Designing a minibinder for a Catenibacterium acetyltransferase

The target is the [ribosomal protein bS18]-alanine N-acetyltransferase of Catenibacterium, or possibly one domain of it. Its binding site spans strands, helices and loops, mixing aromatic side chains with acidic ones. All structures and outcomes here are computed, not measured.

Target sequence: MLLREMQEEDLDEIERLEGLLFTPAWSKEDFLHELKTNDYAHYYVLVDDKIVGYAGFWYAYENCELTTIGIDPNYQGKGLSKLLMDYGLKEGHNKGCMNYSLEVRVSNERAIRLYKRYGYEICAIRKDYYADHEDAYLMVRKEEK

Starting binder, 63 residues: MTFDEYLDQLGPERREILREIFARELEEEAEESGSDDPEELAEDLEERMREKFNLDNFKPRPQ

Structure prediction before any mutation:
């Protein structure tokens, strides 16, 4: 299993996975913009003959925002999200990030448990955050200097 | 629409990180340029941030 940076050539597979995992899904164009134009954005893929997972982070000054994490449904429950989280957070630490954040659907109990294992804590509720009016938790993690 | 109002549409956390980026980049550019016109620097930076972060087509990520 290989972890590497997401490339433009990956985007057909990424868009397929987006459609399976998220509603609404980002398009190839949305990912392409992140890859080519947003210097703070860093996206990673897991490859096992094909792309089986991906994650995205913004590293900006002392701030690290997890923007997305997705695992191929046929590869879930195998600890693959840990590989992506470990790498993305290690890169944030190496770049000097001290404040880590994300938003997550209040109904997404599996993701919330994952983030809690990484030291994220629920900090606030964002009412009607998603298009279907579901609330989000704001989860934050702070490293001590 | 003001830049603050524009950022408010992005959700609270993205608004906060984008404000931090804006403040830090503005400080760096002011130091590098020795600028005589901080309002012009701020306006130029806002335009560049709209393009860099695709803010006119912002789509929140559901998880």
């Amino acid at each position: 299993m290989l972890l590497r940076e997401m490339q433009e050539e990956d985007l057909d597979e990424i868009e397929r996975l987006e459609g399976l995992l998220f509603t609404p899904a980002w398009s190839k164009e949305d990912f392409l913009h992140e890859l080519k134009t947003n210097d703070y954005a860093h996206y990673y893929v897991l490859v096992d003959d094909k792309i089986v997972g991906y994650a995205g982070f913004w590293y900006a000054y002392e701030n690290c925002e997890l923007t997305t994490i997705g695992i191929d449904p046929n590869y879930q429950g195998k600890g693959l999200s840990k590989l992506l989280m470990d790498y993305g957070l290690k890169e944030g630490h190496n770049k000097g990030c001290m404040n880590y954040s994300l938003e997550v659907r209040v109904s997404n109990e599996r993701a919330i448990r994952l983030y809690k294992r990484y030291g994220y804590e629920i900090c606030a509720i964002r009412k009607d955050y998603y298009a279907d009016h579901e609330d989000a938790y704001l989860m934050v993690r702070k490293e001590e200097k | 629409m003001t830049f603050d109002e524009y950022l408010d549409q992005l959700g609270p956390e993205r608004r906060e990180i984008l404000r931090e980026i804006f403040a830090r980049e503005l400080e760096e550019e002011a130091e590098e340029s020795g600028s005589d016109d901080p309002e012009e620097l701020a306006e130029d930076l806002e335009e560049r941030m709209r393009e860099k972060f695709n803010l006119d087509n912002f789509k929140p990520r559901p998880q």

The binder meets the site through its second and third helices and its C-terminal tail. Each design is made from, and compared with, the best design so far. Substituted residues always belong to the binder, and their contact partners to the target.

The first design makes K52F in the third helix, where the lysine rests against target Y40. The predicted effect is negative. No reliable binding pose emerges, so the cause is uncertain, but a rigid ring may fit less readily than a flexible, charged chain.

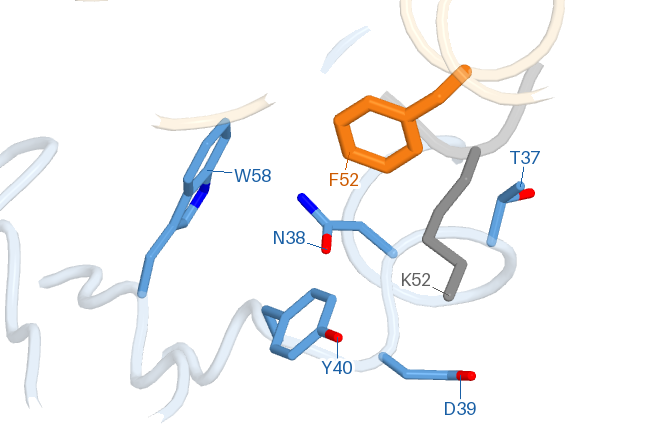
K52F overlaid on the earlier pose, with the old side chain gray, the new one orange and target residues, including N38, D39 and Y40, blue. Only one of the repeated predictions is pictured each time, with dashes for its possible hydrogen bonds; the text goes by what most predictions agree on, which may be fewer bonds.

E25M/Q63D changes a glutamate that hydrogen-bonds to target Y40 and the terminal glutamine, which bonds to Y115 and the backbones of E103 and R105. The pair is predicted to weaken binding, and the binder's placement becomes uncertain. Methionine may forfeit a useful hydrogen bond, or aspartate may be repelled by E103.

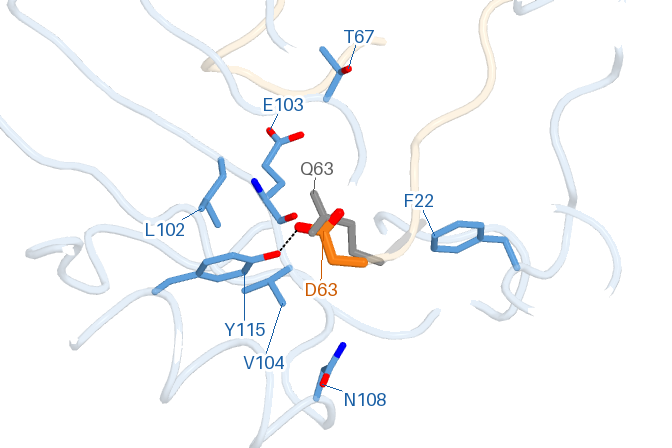
Q63D with target E103, V104 and Y115.

P12W/Q63Y replaces that same glutamine and a proline lying against target R126. The score is about unchanged, and the starting design stays. Binder W12 only grazes Y129, and Y63 has no lasting partner, suggesting that the glutamine's bonds are dispensable here, unless the substitutions offset each other.

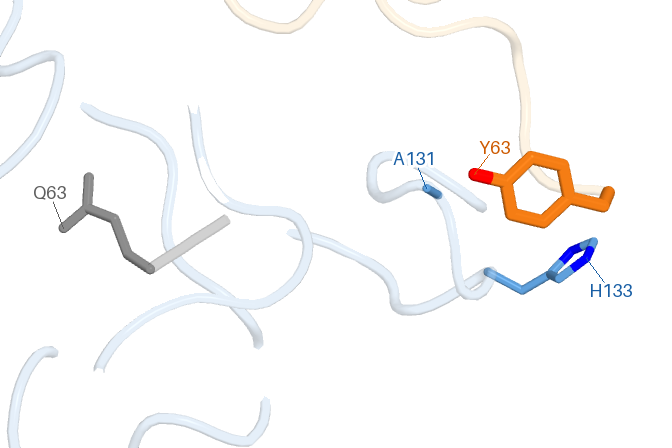
Q63Y near target A131 and H133, with the old binder overlaid on the new pose.

P12M/K52S alters the residues touching target R126 and Y40, respectively. The modelled interaction gets weaker, with no dependable pose. Serine may be too short to reach Y40, although the methionine could also be responsible.

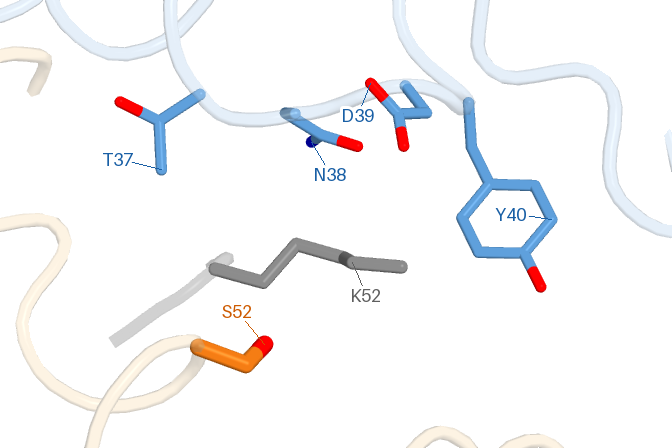
K52S overlaid on the earlier pose beside target N38, D39 and Y40.

N54F changes a loop asparagine that leans on target H33. This design is inferior by the score and cannot be placed with confidence. Asparagine accommodates unusual backbone angles, so it may suit the exit from the helix better than phenylalanine.

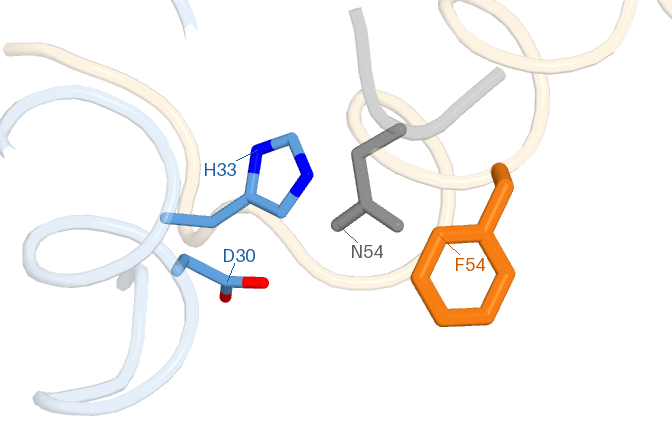
N54F overlaid on the earlier pose near target D30 and H33.

I21W enlarges a second-helix residue nestled against target Y40 and A60. It is predicted to weaken binding. No clear pose results, plausibly because the indole is too bulky for this spot.

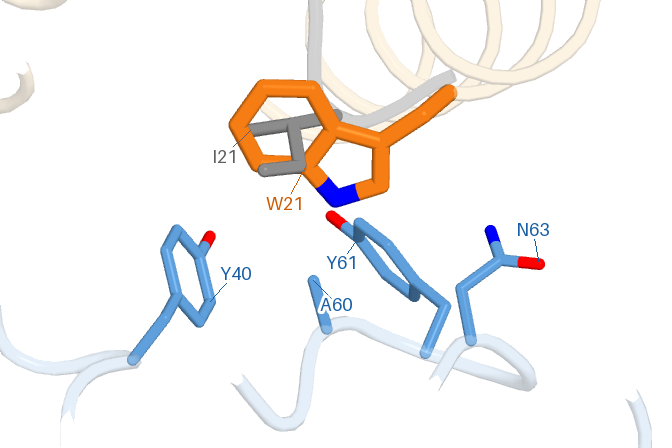
I21W with target Y40, A60 and Y61.

F53N replaces a third-helix phenylalanine that contacts target N38, Y40 and W58. The predicted effect is negative, and the pose is unresolved. A small polar amide is probably a poor partner for this aromatic patch.

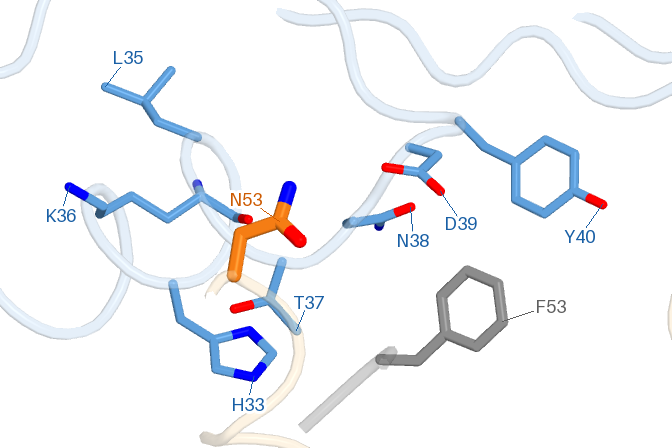
F53N overlaid on the earlier pose near target H33, N38 and Y40.

R61P removes a tail arginine that forms a salt bridge with target E18, lies against W26 and hydrogen-bonds to T68. The predicted effect is roughly neutral, and the substitution is not kept. Proline sits against W26 and T67, while binder R14 gains packing with E65, perhaps compensating for the lost polar contacts.

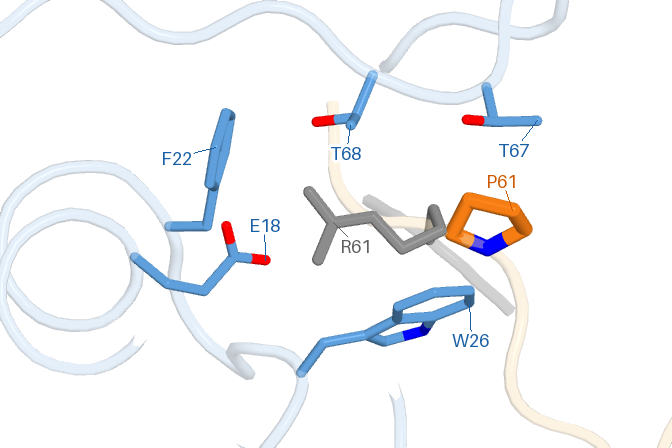
R61P with target E18, W26, T67 and T68.

F53L returns to the phenylalanine beside target N38, Y40 and W58. The modelled interaction gets much stronger, making this the best design so far. Leucine keeps only the W58 contact, and binder L18 loses its own contact with that ring. Meanwhile, binder R14 gains packing against E65, a hydrogen bond to S101 and a salt bridge with E103. Given the asparagine result, a smaller but still hydrophobic side chain may let the binder settle more favorably. F53L is carried forward.

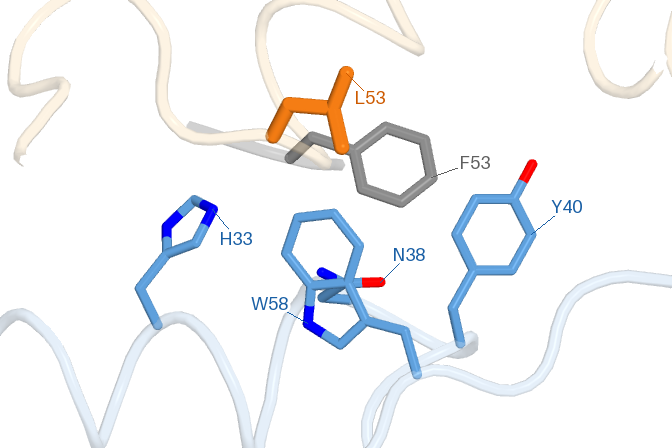
F53L with target H33, N38, Y40 and W58.

On this background, I21Y changes an isoleucine now touching target Y40, A60 and Y61. The design is far inferior by the score and lacks a trustworthy pose. As with tryptophan, the likely difficulty is a large ring in a snug space.

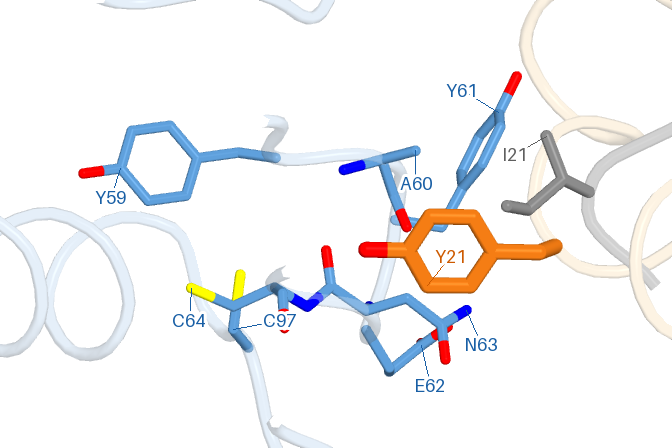
I21Y overlaid on the earlier pose near target A60, Y61 and N63.

N54V/Q63K replaces the asparagine against target H33 and the glutamine, which now touches F22 and bonds through its backbone to Y130. The predicted effect is strongly negative, leaving no reliable contacts to read. Branched valine may strain the loop, but the lysine's share is unknown.

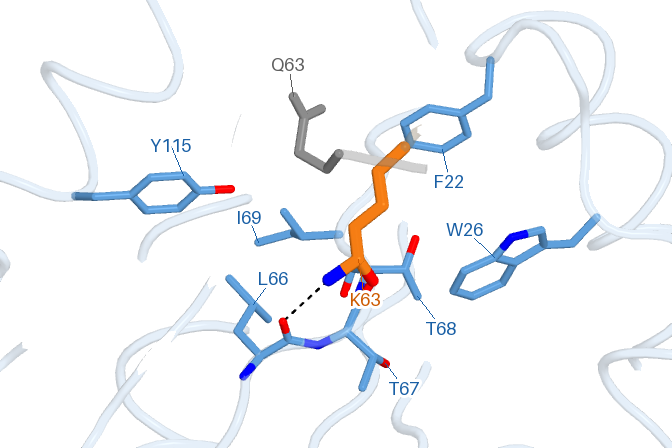
Q63K with target F22, W26, T68 and Y115.

E25R/R61H changes the glutamate bonded to target Y40 and Y61 and the arginine now resting on W26 and T67. The modelled interaction gets much weaker, with no settled pose. Reversing the charge at position 25 may disrupt the tyrosine hydrogen bonds, though histidine could contribute too.

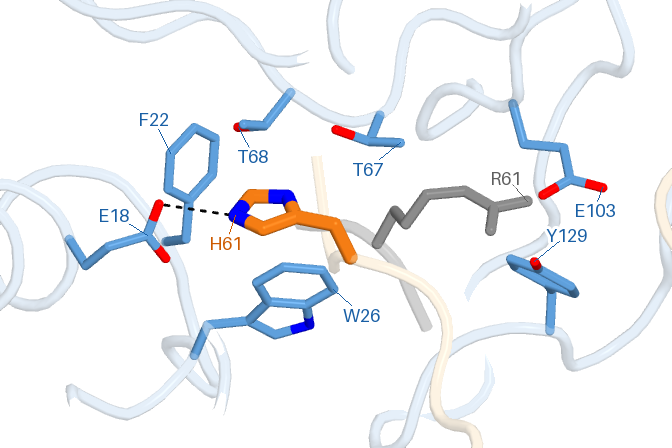
R61H with target E18, W26 and T67.

E13V/R61P alters a glutamate against target L138 and the same arginine on W26 and T67. It is predicted to weaken binding greatly. Both new residues keep those partners, but despite some gains elsewhere, binder R14 loses its hydrogen bond to S101 and binder E25 its bond to Y61. Those losses may matter. R61P was neutral on a different background, so valine cannot be assigned all the blame.

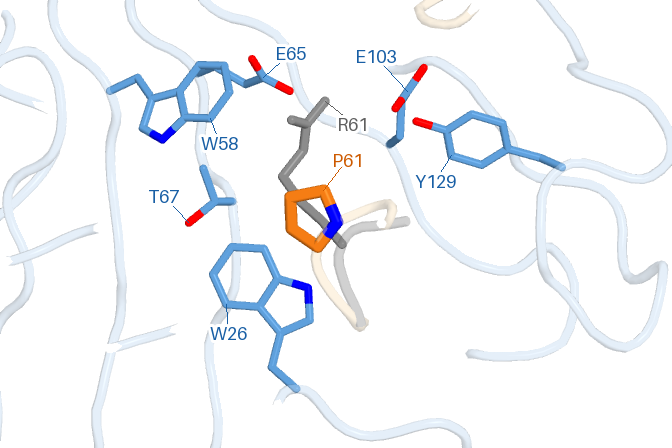
R61P with target W26, W58, E65 and T67.

N57A/K59S shortens an asparagine that brushes target D30 and a lysine that lies on W26 and forms a salt bridge with D30. The result is far inferior by the score, and its placement is uncertain. Loss of the charge pair is a plausible cause, though neither substitution is tested alone.

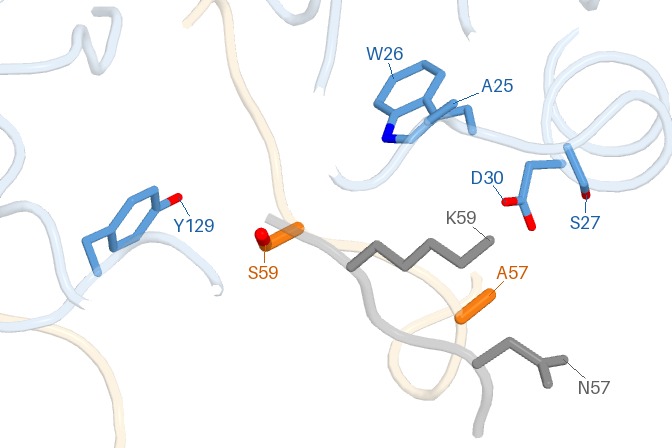
N57A and K59S with target W26, S27 and D30.

F58Y/R61K changes a phenylalanine with no stable target contact and the arginine on target W26 and T67. The pair is predicted to strengthen binding, and both substitutions join F53L in the best design so far. Binder Y58 just reaches Y129. Binder K61 retains the arginine's partners, adds packing with W58 and E65, and forms a salt bridge with E65, while binder P62 gains contact with E18. The new charge pair is an attractive explanation, but the tyrosine may also help.

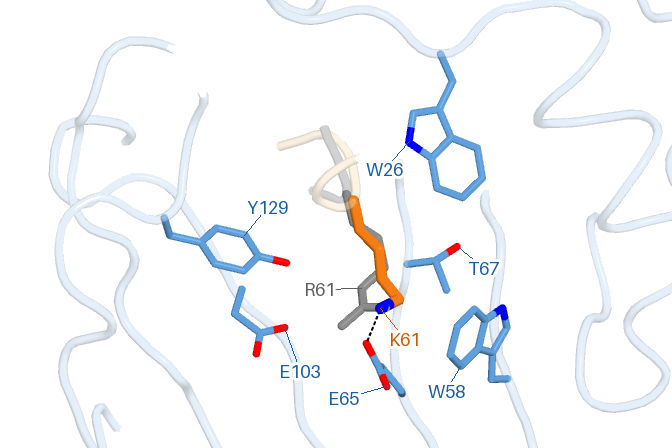
R61K with target W26, W58, E65 and T67.

L10Q/Q63E replaces a first-helix leucine whose backbone bonds to target R126, and the glutamine, now bonded again to Y115 and the E103 backbone. The predicted effect is large and negative. Binder Q10 hydrogen-bonds to R126, but E63 only skims its neighbors, and packing is lost between binder R14 and E103 and between binder P60 and Y130. As with aspartate earlier, negative charge near E103 may be unfavorable.

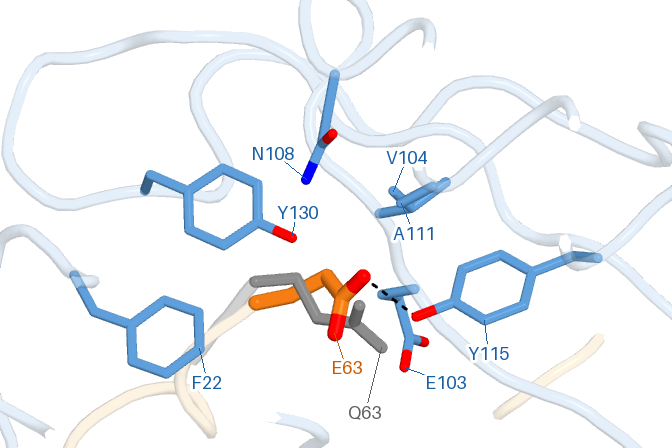
Q63E with target F22, E103, V104 and Y115.

L10Y/E25K changes that leucine at target R126 and the glutamate bonded to Y40 and Y61. The modelled interaction gets far weaker, and no convincing pose is found. Lysine cannot accept hydrogen bonds from tyrosine hydroxyls, which would fit the other results at position 25, although each involves a second substitution.

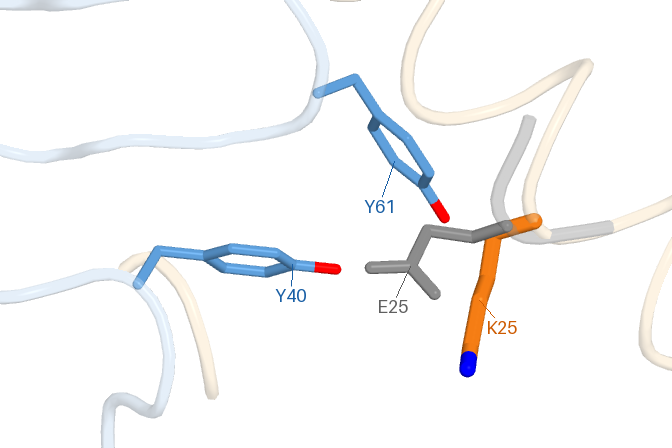
E25K with target Y40 and Y61.

L10F/E51V replaces residues whose backbones bond to target R126 and H33, respectively. The design is far inferior by the score. Both bonds survive, so the local contacts do not explain it. Elsewhere, binder L53 gains contact with Y40, but binder Q9 loses its bond to R126, and R14 its S101 bond and E65 packing, suggesting an unfavorable shift.

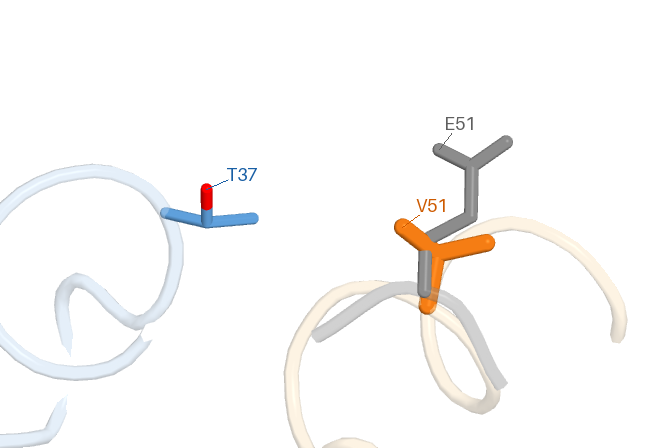
E51V with target T37.

Q9W/K61V changes a glutamine whose backbone bonds to target R126 and the lysine paired with E65. It is predicted to weaken binding sharply. Binder W9 merely grazes Y129, while V61 lies against L66 and T67 and bonds through its backbone to Y130. Binder R14 also loses packing with E103, and K52 its backbone bond to H33. Losing the lysine's salt bridge probably contributes, though the tryptophan's effect cannot be separated.

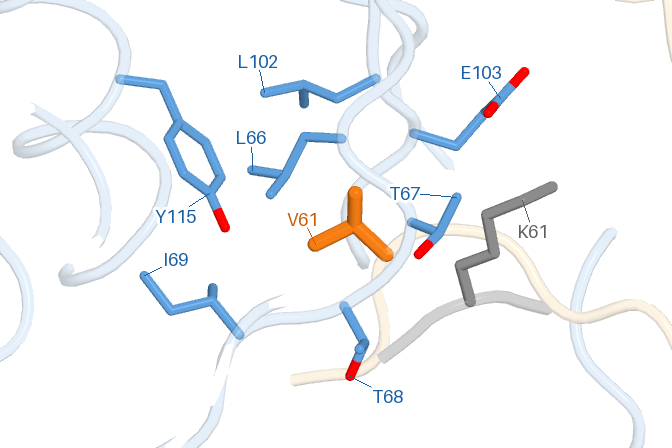
K61V near target L66, T67 and T68, with the old binder overlaid on the new pose.

The best design overall is F53L/F58Y/R61K. It is far superior to the start by the score, and its interface is predicted with confidence.

Final sequence: MTFDEYLDQLGPERREILREIFARELEEEAEESGSDDPEELAEDLEERMREKLNLDNYKPKPQ

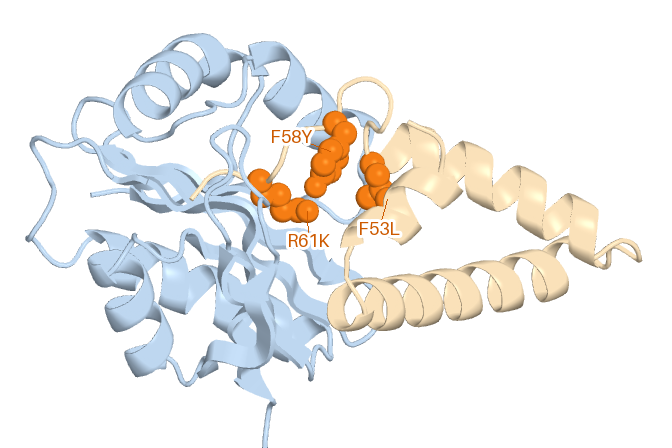
The final complex, with the target pale blue, the binder pale orange and the substituted side chains as orange spheres.

For this target, the predictions favor moderately sized hydrophobic residues against the aromatic surface. The clearest evidence is for binder L53 against target W58, and binder I21 against Y40, A60 and Y61. They also favor positive side chains facing the target's acids: binder R14 at E65 and E103, K52 at D39, K59 at D30 and K61 at E65. Binder N54 suits the loop beside H33, E25 supplies hydrogen bonds to Y40 and Y61, and a neutral Q63 fits near E103 and Y115. Support for E25, K59, K61, Q63 and Y58 comes from paired substitutions, and for R14 from contacts alone.

The predictions disfavor large aromatics at binder position 21, phenylalanine at 52 or 54, and a small polar residue at 53. More tentatively, they argue against positive charge at 25, charge of either sign at 63, and replacing L10, even though its hydrogen bond to the target comes from the backbone.